Substitutions in a minibinder against an oyster zinc-binding loop region

The target was the zinc-binding loop region of a homing endonuclease domain-containing protein from Crassostrea gigas.

Target sequence: MEDFFEQLRLRILEKSEIQGGPGGCFVWKGATTAHGYGVLRVRWPEEGPKFERVHRAILMAQMRLTRSQFPGGNLEVSHLCHKKLCVNAAHLVLETHEVNQERNHCKAQGFCCRAHHPHCILPCN

Starting binder sequence: NEAERMTANLLVTAFEAALSLVLKGKAERAFKFVEAIARIFGRKMTPEERRVVEEAKRIEALRKGGRLSPELREQAAERLRRVIELIRRR

Every structure and binding outcome described here was predicted by computation rather than measured.

Mutant 1. Leu10His/Thr13Leu/Glu16Tyr/Arg29Tyr was made from the starting binder, the first baseline. In binder helix 1, Leu10 lay against target Ile18, Gly24 and Phe26, Thr13 touched target Leu13 and Phe26, and Glu16 formed a salt bridge with target Arg9. In helix 2, Arg29 hydrogen-bonded to the backbone of target Glu14. The prediction was that this mutant might well bind far less avidly. It could not be docked reliably, so the loss of nonpolar packing and polar pairing was only a possible explanation.

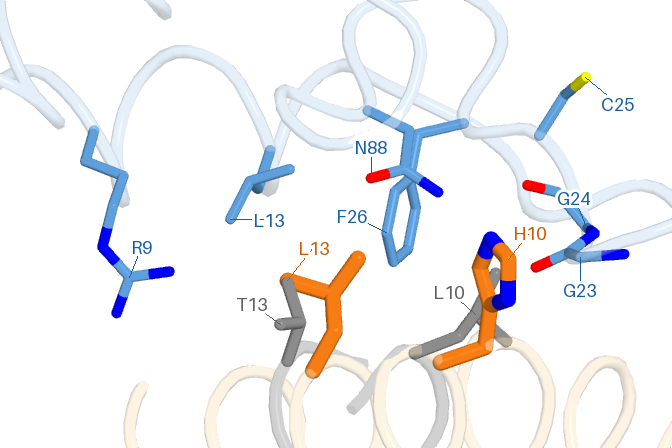
Thr13Leu and Leu10His overlaid on the baseline pose near target Leu13, Gly24 and Phe26, with old side chains gray, new ones orange and target residues blue. Throughout, dashed lines are the polar contacts of just the one model drawn; a bond that most other predictions lack is treated as absent in the text.

Mutant 2. Met6Tyr/Ala17Asp changed two helix 1 residues: Met6 grazed target Gly23, and Ala17 just reached target Leu10, Leu13 and Glu14. With both in place, the modelled binder plausibly bound worse. No dependable complex emerged, though an aspartate would probably sit poorly beside two leucines and another acid.

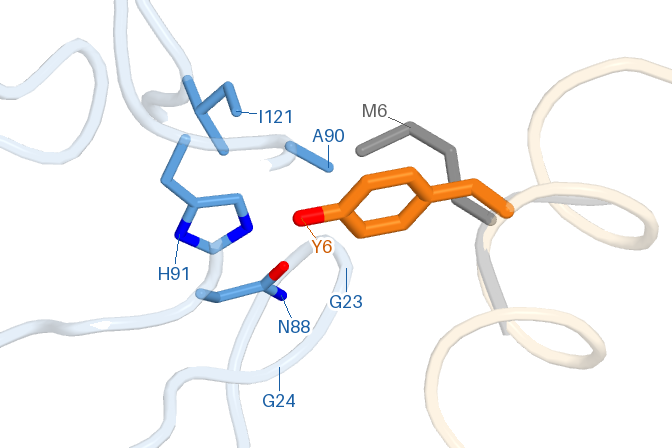
Met6Tyr overlaid on the baseline pose near target Gly23, Gly24, Asn88 and His91.

Mutant 3. Ala38Glu replaced a helix 2 residue that had no lasting contact with the target. The substitution was predicted to be roughly neutral for binding and was not kept. The glutamate found no partner either, which probably explained the indifference.

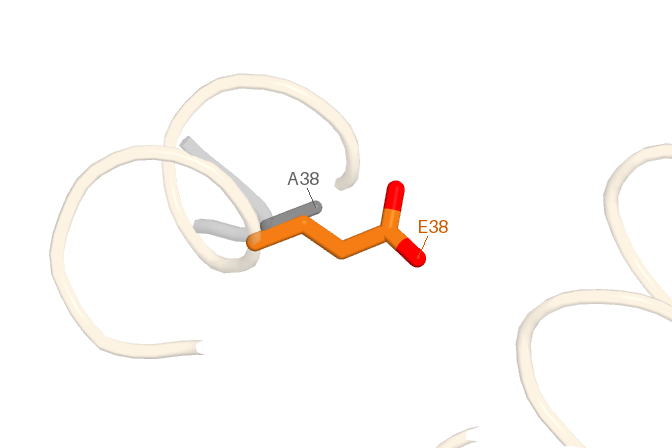
Ala38Glu, with no target residue near enough to be drawn.

Mutant 4. Leu10Ile/Phe41Lys altered two binder residues resting on target Ile18, the first of which also touched target Gly24 and Phe26. Affinity was estimated to be lower than that of the baseline. The binding geometry was uncertain, but either a β-branched side chain in helix 1 or a charge beside target Ile18 could have disturbed the nonpolar patch.

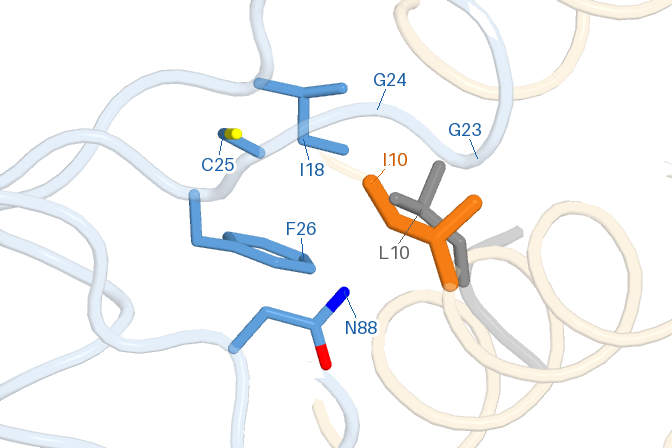
Leu10Ile near target Ile18, Gly24 and Phe26.

Mutant 5. Ala14Asp/Ala17Leu/Phe33Met/Ile40Met spanned both helices. Binder Ala14 touched target Phe26, and Ala17 skimmed the target helix. Binder Phe33 lay against target Ile18 and Phe26, and Ile40 against target Ile18 and Gln19. Modelling suggested that the binder might well bind far less avidly. It gave no trustworthy placement. A carboxylate pressed against target Phe26 was one likely cost, inseparable from the other changes.

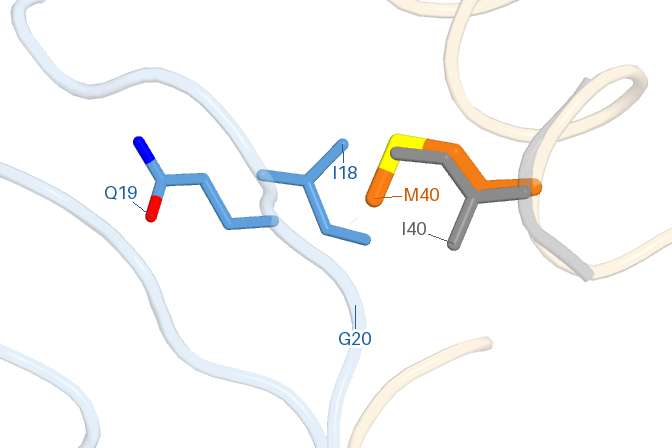
Ile40Met overlaid on the baseline pose near target Ile18, Gln19 and Gly20.

Mutant 6. Ala3Glu/Phe33Gln replaced a helix 1 alanine with no steady partner and the helix 2 ring that met target Ile18 and Phe26. With this pair in place, the binder was predicted to bind far better, and it became the baseline. Binder Gln33 still touched target Ile18 and added a hydrogen bond to its backbone, while binder Ser20 settled against target Glu14. Glu3 remained unengaged. The amide may have satisfied an exposed strand edge as a phenyl ring could not, although this mutant did not separate the two substitutions.

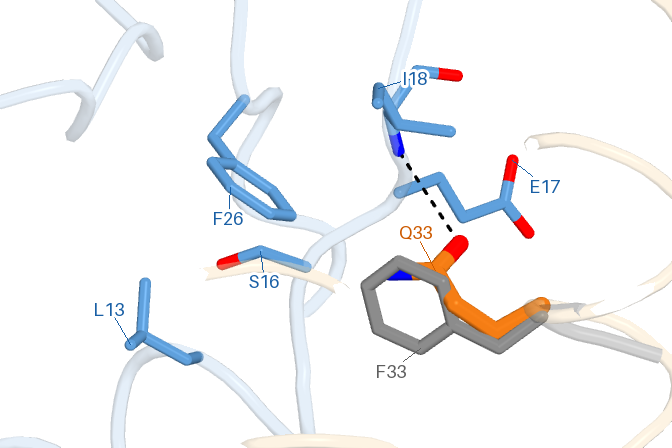
Phe33Gln near target Ser16, Glu17, Ile18 and Phe26.

Mutant 7. Glu16Tyr/Leu21His lay in helix 1, where Glu16 paired with target Arg9 while sitting near the like charge of target Glu6, and Leu21 leaned on target Glu14. The combination was predicted to be severely detrimental to binding. Its contacts could not be assigned with confidence. Any relief of repulsion was presumably outweighed by losing the salt bridge, the leucine packing or both.

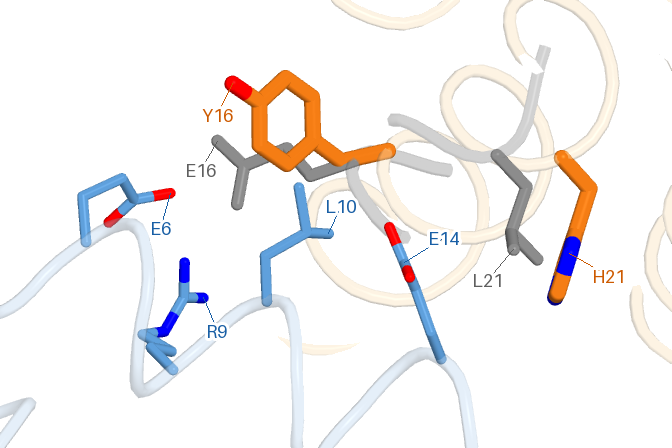
Glu16Tyr and Leu21His near target Glu6, Arg9, Leu10 and Glu14.

Mutant 8. Ala14Val/Ala17Leu/Lys24Glu/Ile40Glu enlarged the binder alanines touching target Phe26 and Leu13, respectively. It also reversed the charge of helix 1 Lys24, which was salt-bridged to target Glu14, and put an acid where Ile40 met target Ile18 and Gln19. Estimated affinity fell below the baseline's. Binder Val14 and Glu40 kept those positions' partners, Glu40 added a hydrogen bond to the backbone of target Gly20, and binder Leu17 extended to target Glu14. Other gains included a salt bridge from binder Arg39 to target Glu17. However, binder Glu24 now faced the like charge of target Glu14, binder Thr13 lost its packing, and binder Glu16 lost its salt bridge. The damage along helix 1 apparently exceeded the gains along helix 2.

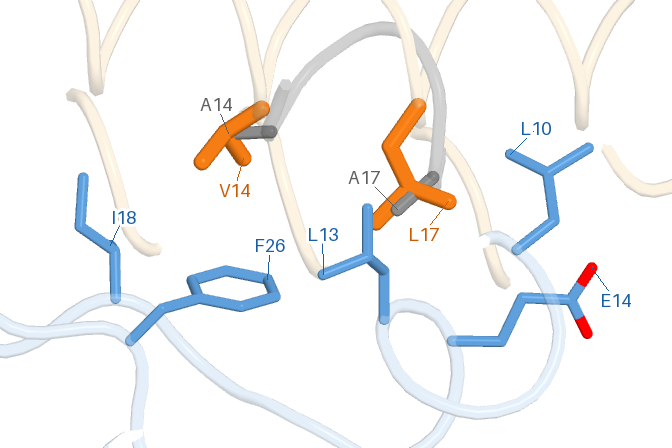
Ala17Leu and Ala14Val near target Leu13, Glu14 and Phe26.

Mutant 9. Gln33Val replaced the binder side chain that touched target Ile18 and hydrogen-bonded to its backbone. By prediction, the binder might well bind far less avidly. Val33 made no stable contact, and binder Ser20 no longer packed against target Glu14. Valine seemed too short to reach the strand and had no polar group to offer it.

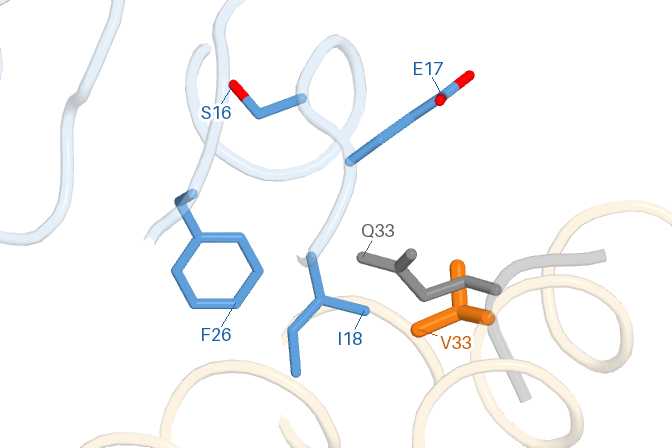
Gln33Val near target Ser16, Glu17, Ile18 and Phe26.

Mutant 10. Gln33Glu exchanged the same amide, beside target Ile18, for a carboxylate of similar size. With it in place, the modelled binder plausibly bound far worse. No reliable arrangement was found. Charged glutamate cannot donate a hydrogen bond, so the site probably required a donor, disfavored a negative charge, or both.

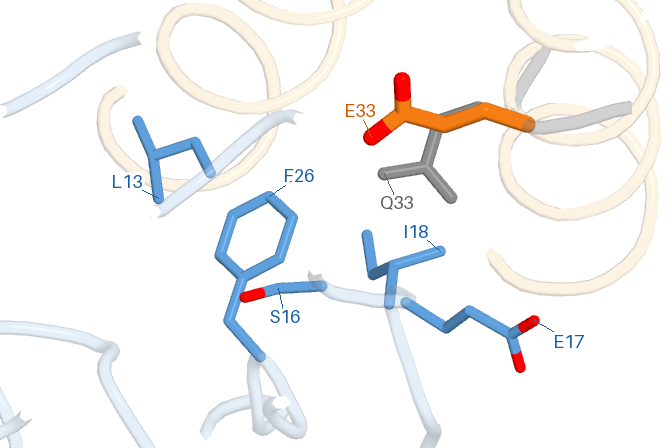
Gln33Glu overlaid on the baseline pose near target Glu17, Ile18 and Phe26.

Mutant 11. Phe41His changed a helix 2 ring that rested on target Ile18. The substitution was predicted to be beneficial for binding and joined the baseline. His41 preserved that contact and hydrogen-bonded to the backbone of target Gln19. The gain probably came from a ring that could both cover a nonpolar side chain and pair with the neighboring main chain.

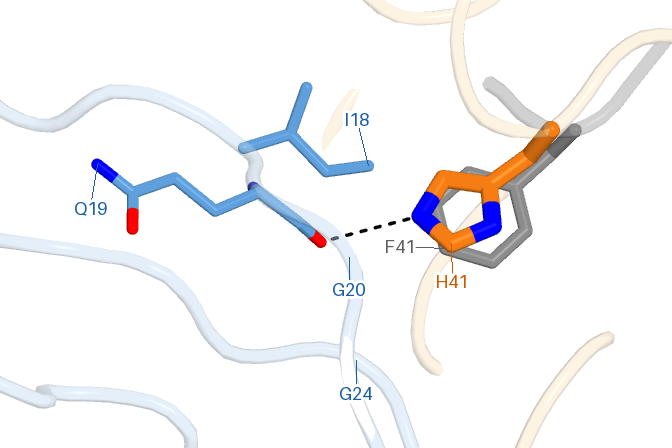
Phe41His near target Ile18, Gln19 and Gly20.

Mutant 12. Leu10Asn/Ala36Gly replaced binder Leu10, then against target Ile18 and Gly24, and helix 2 Ala36, which only brushed target Ile18. Affinity was estimated to be far lower than the baseline's. Asn10 touched target Phe26 and hydrogen-bonded to target Asn88 and the Gly23 backbone, and binder Gln33 gained a bond to the backbone of target Glu14. Yet Gly36 made no steady contact, and binder Ile37 and Ile40 both left target Ile18. The new hydrogen bonds apparently did not repay the lost packing, and glycine may also have loosened the helix.

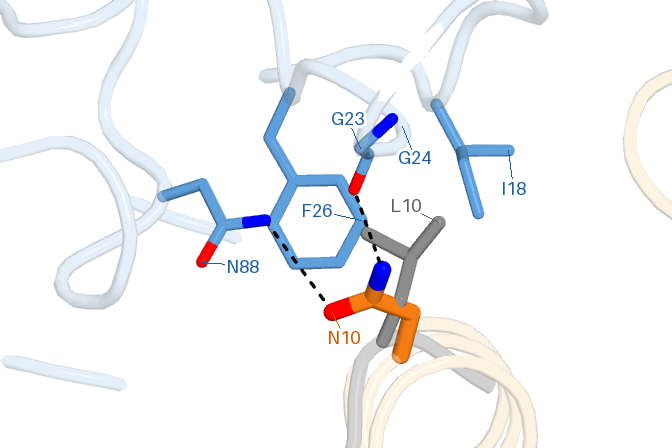
Leu10Asn near target Ile18, Gly23, Phe26 and Asn88.

Mutant 13. Leu10Tyr/His41Thr changed the same leucine, at target Ile18 and Gly24, and the histidine that engaged target Ile18 and the Gln19 backbone. The computed result was that the binder might well bind less avidly. Tyr10 kept the leucine's contacts, reached target Phe26 and bonded to the backbone of target Gln19, while binder Ala36 closed on target Ile18. Thr41, however, lost touch with the target. Removal of the histidine was a reasonable explanation, though tyrosine was not tested alone.

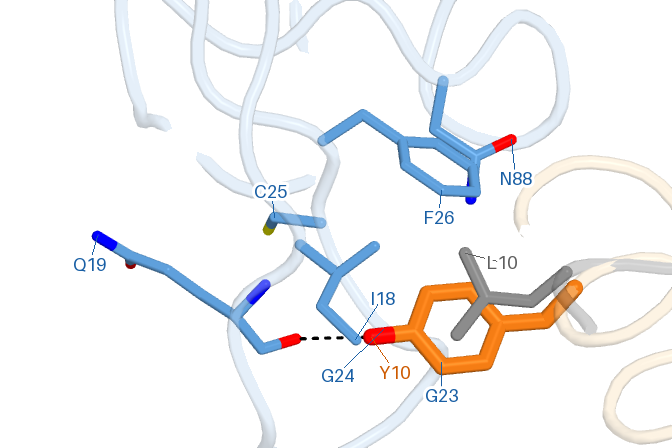
Leu10Tyr near target Ile18, Gln19, Gly24 and Phe26.

Mutant 14. Val12Ile/Ala17Val/Val22Thr/Ala38Glu involved binder Ala17, which touched target Leu13, along with helix 1 Val12 and Val22 and helix 2 Ala38, which had no steady partners. With these in place, the modelled binder plausibly bound better, and all four were carried forward. Val17 met both target Leu13 and Glu14, while the other three stayed out of contact. Binder Arg29 regained its bond to the backbone of target Glu14, although binder Leu10 and Ile37 withdrew from target Ile18 and binder Glu16 neared target Glu6. Better filling at position 17 may have helped, but it was not isolated, and leucine had reached the same partners in mutant 8 without a net gain.

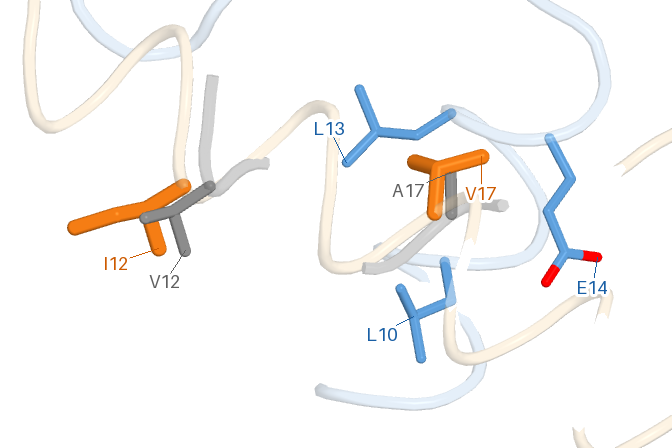
Ala17Val and Val12Ile, shown with target Leu10, Leu13 and Glu14.

Mutant 15. Leu10Phe/Glu16Val/Ser20Val/Arg29Asn enlarged the binder leucine lying on target Gly24 and Phe26 and replaced three polar residues. Binder Glu16 paired with target Arg9, Ser20 touched target Leu10 and hydrogen-bonded to target Glu14, and Arg29 bonded to that glutamate's backbone. The set was predicted to be strongly detrimental to binding. With no credible complex to inspect, the simultaneous loss of these polar links remained only a likely cause.

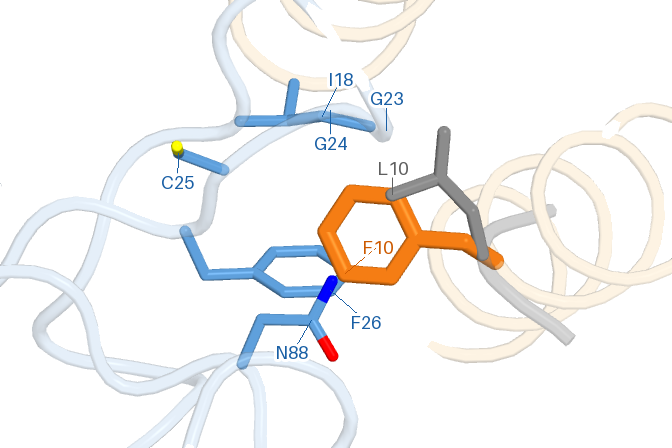
Leu10Phe overlaid on the baseline pose near target Ile18, Gly24 and Phe26.

Mutant 16. Lys24Leu replaced the binder lysine that formed a salt bridge with target Glu14. The mutant's affinity was estimated to be far below that of the baseline. Leu24 found no lasting partner, binder Ser20 and Arg29 lost their hydrogen bonds to target Glu14, and binder Ala14 left target Phe26. Binder Met6 now met target Gly23, and binder Gln33 bonded to the backbones of target Leu13 and Ser16, but these did not compensate. The lysine appeared to anchor a wider network around target Glu14.

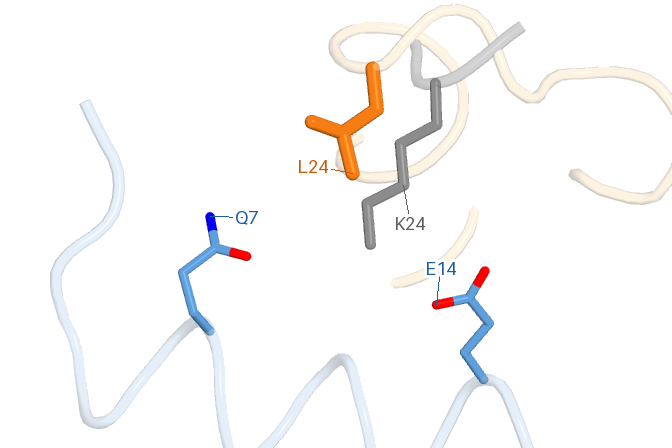
Lys24Leu near target Gln7 and Glu14.

The best design was mutant 14, which carried Ala3Glu/Val12Ile/Ala17Val/Val22Thr/Phe33Gln/Ala38Glu/Phe41His relative to the start. It was predicted to bind far better than the starting binder, and its interface was modelled with confidence.

Final binder sequence: NEEERMTANLLITAFEVALSLTLKGKAERAFKQVEAIERIHGRKMTPEERRVVEEAKRIEALRKGGRLSPELREQAAERLRRVIELIRRR

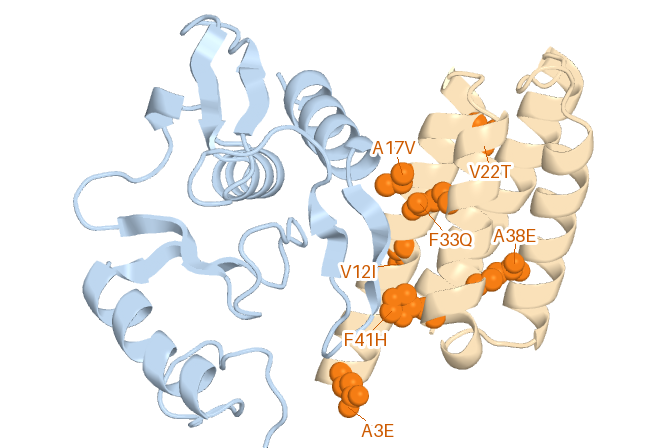
The final complex, with the target pale blue, the binder pale orange and side chains that differ from the start as orange spheres.

The predictions favored a binder that combined nonpolar packing with well-placed polar groups. On helix 1, Leu10, Thr13 and Ala14 covered target Phe26, and Val17 fitted against target Leu13 and Glu14. Target Glu14 was also held by binder Ser20, Leu21, Lys24 and Arg29, with the clearest evidence supporting a positive charge at position 24. An acid at binder position 16 complemented target Arg9.

On helix 2, the predictions favored side chains able both to pack against the target strand and to hydrogen-bond to its backbone. Histidine at 41 did both, beside the nonpolar Ile40. Glutamine at 33 was strongly preferred to valine or glutamate, although it was not among the final model's steady contacts, so its exact role remained uncertain.

The changes to avoid, as predicted, were removal of the charge at binder position 24 or of the amide at 33. Every mutant that replaced binder Leu10 or Glu16 also fared worse, though always with other substitutions present. New hydrogen bonds did not rescue mutants that gave up the salt bridge to target Glu14 or much of the packing around target Ile18.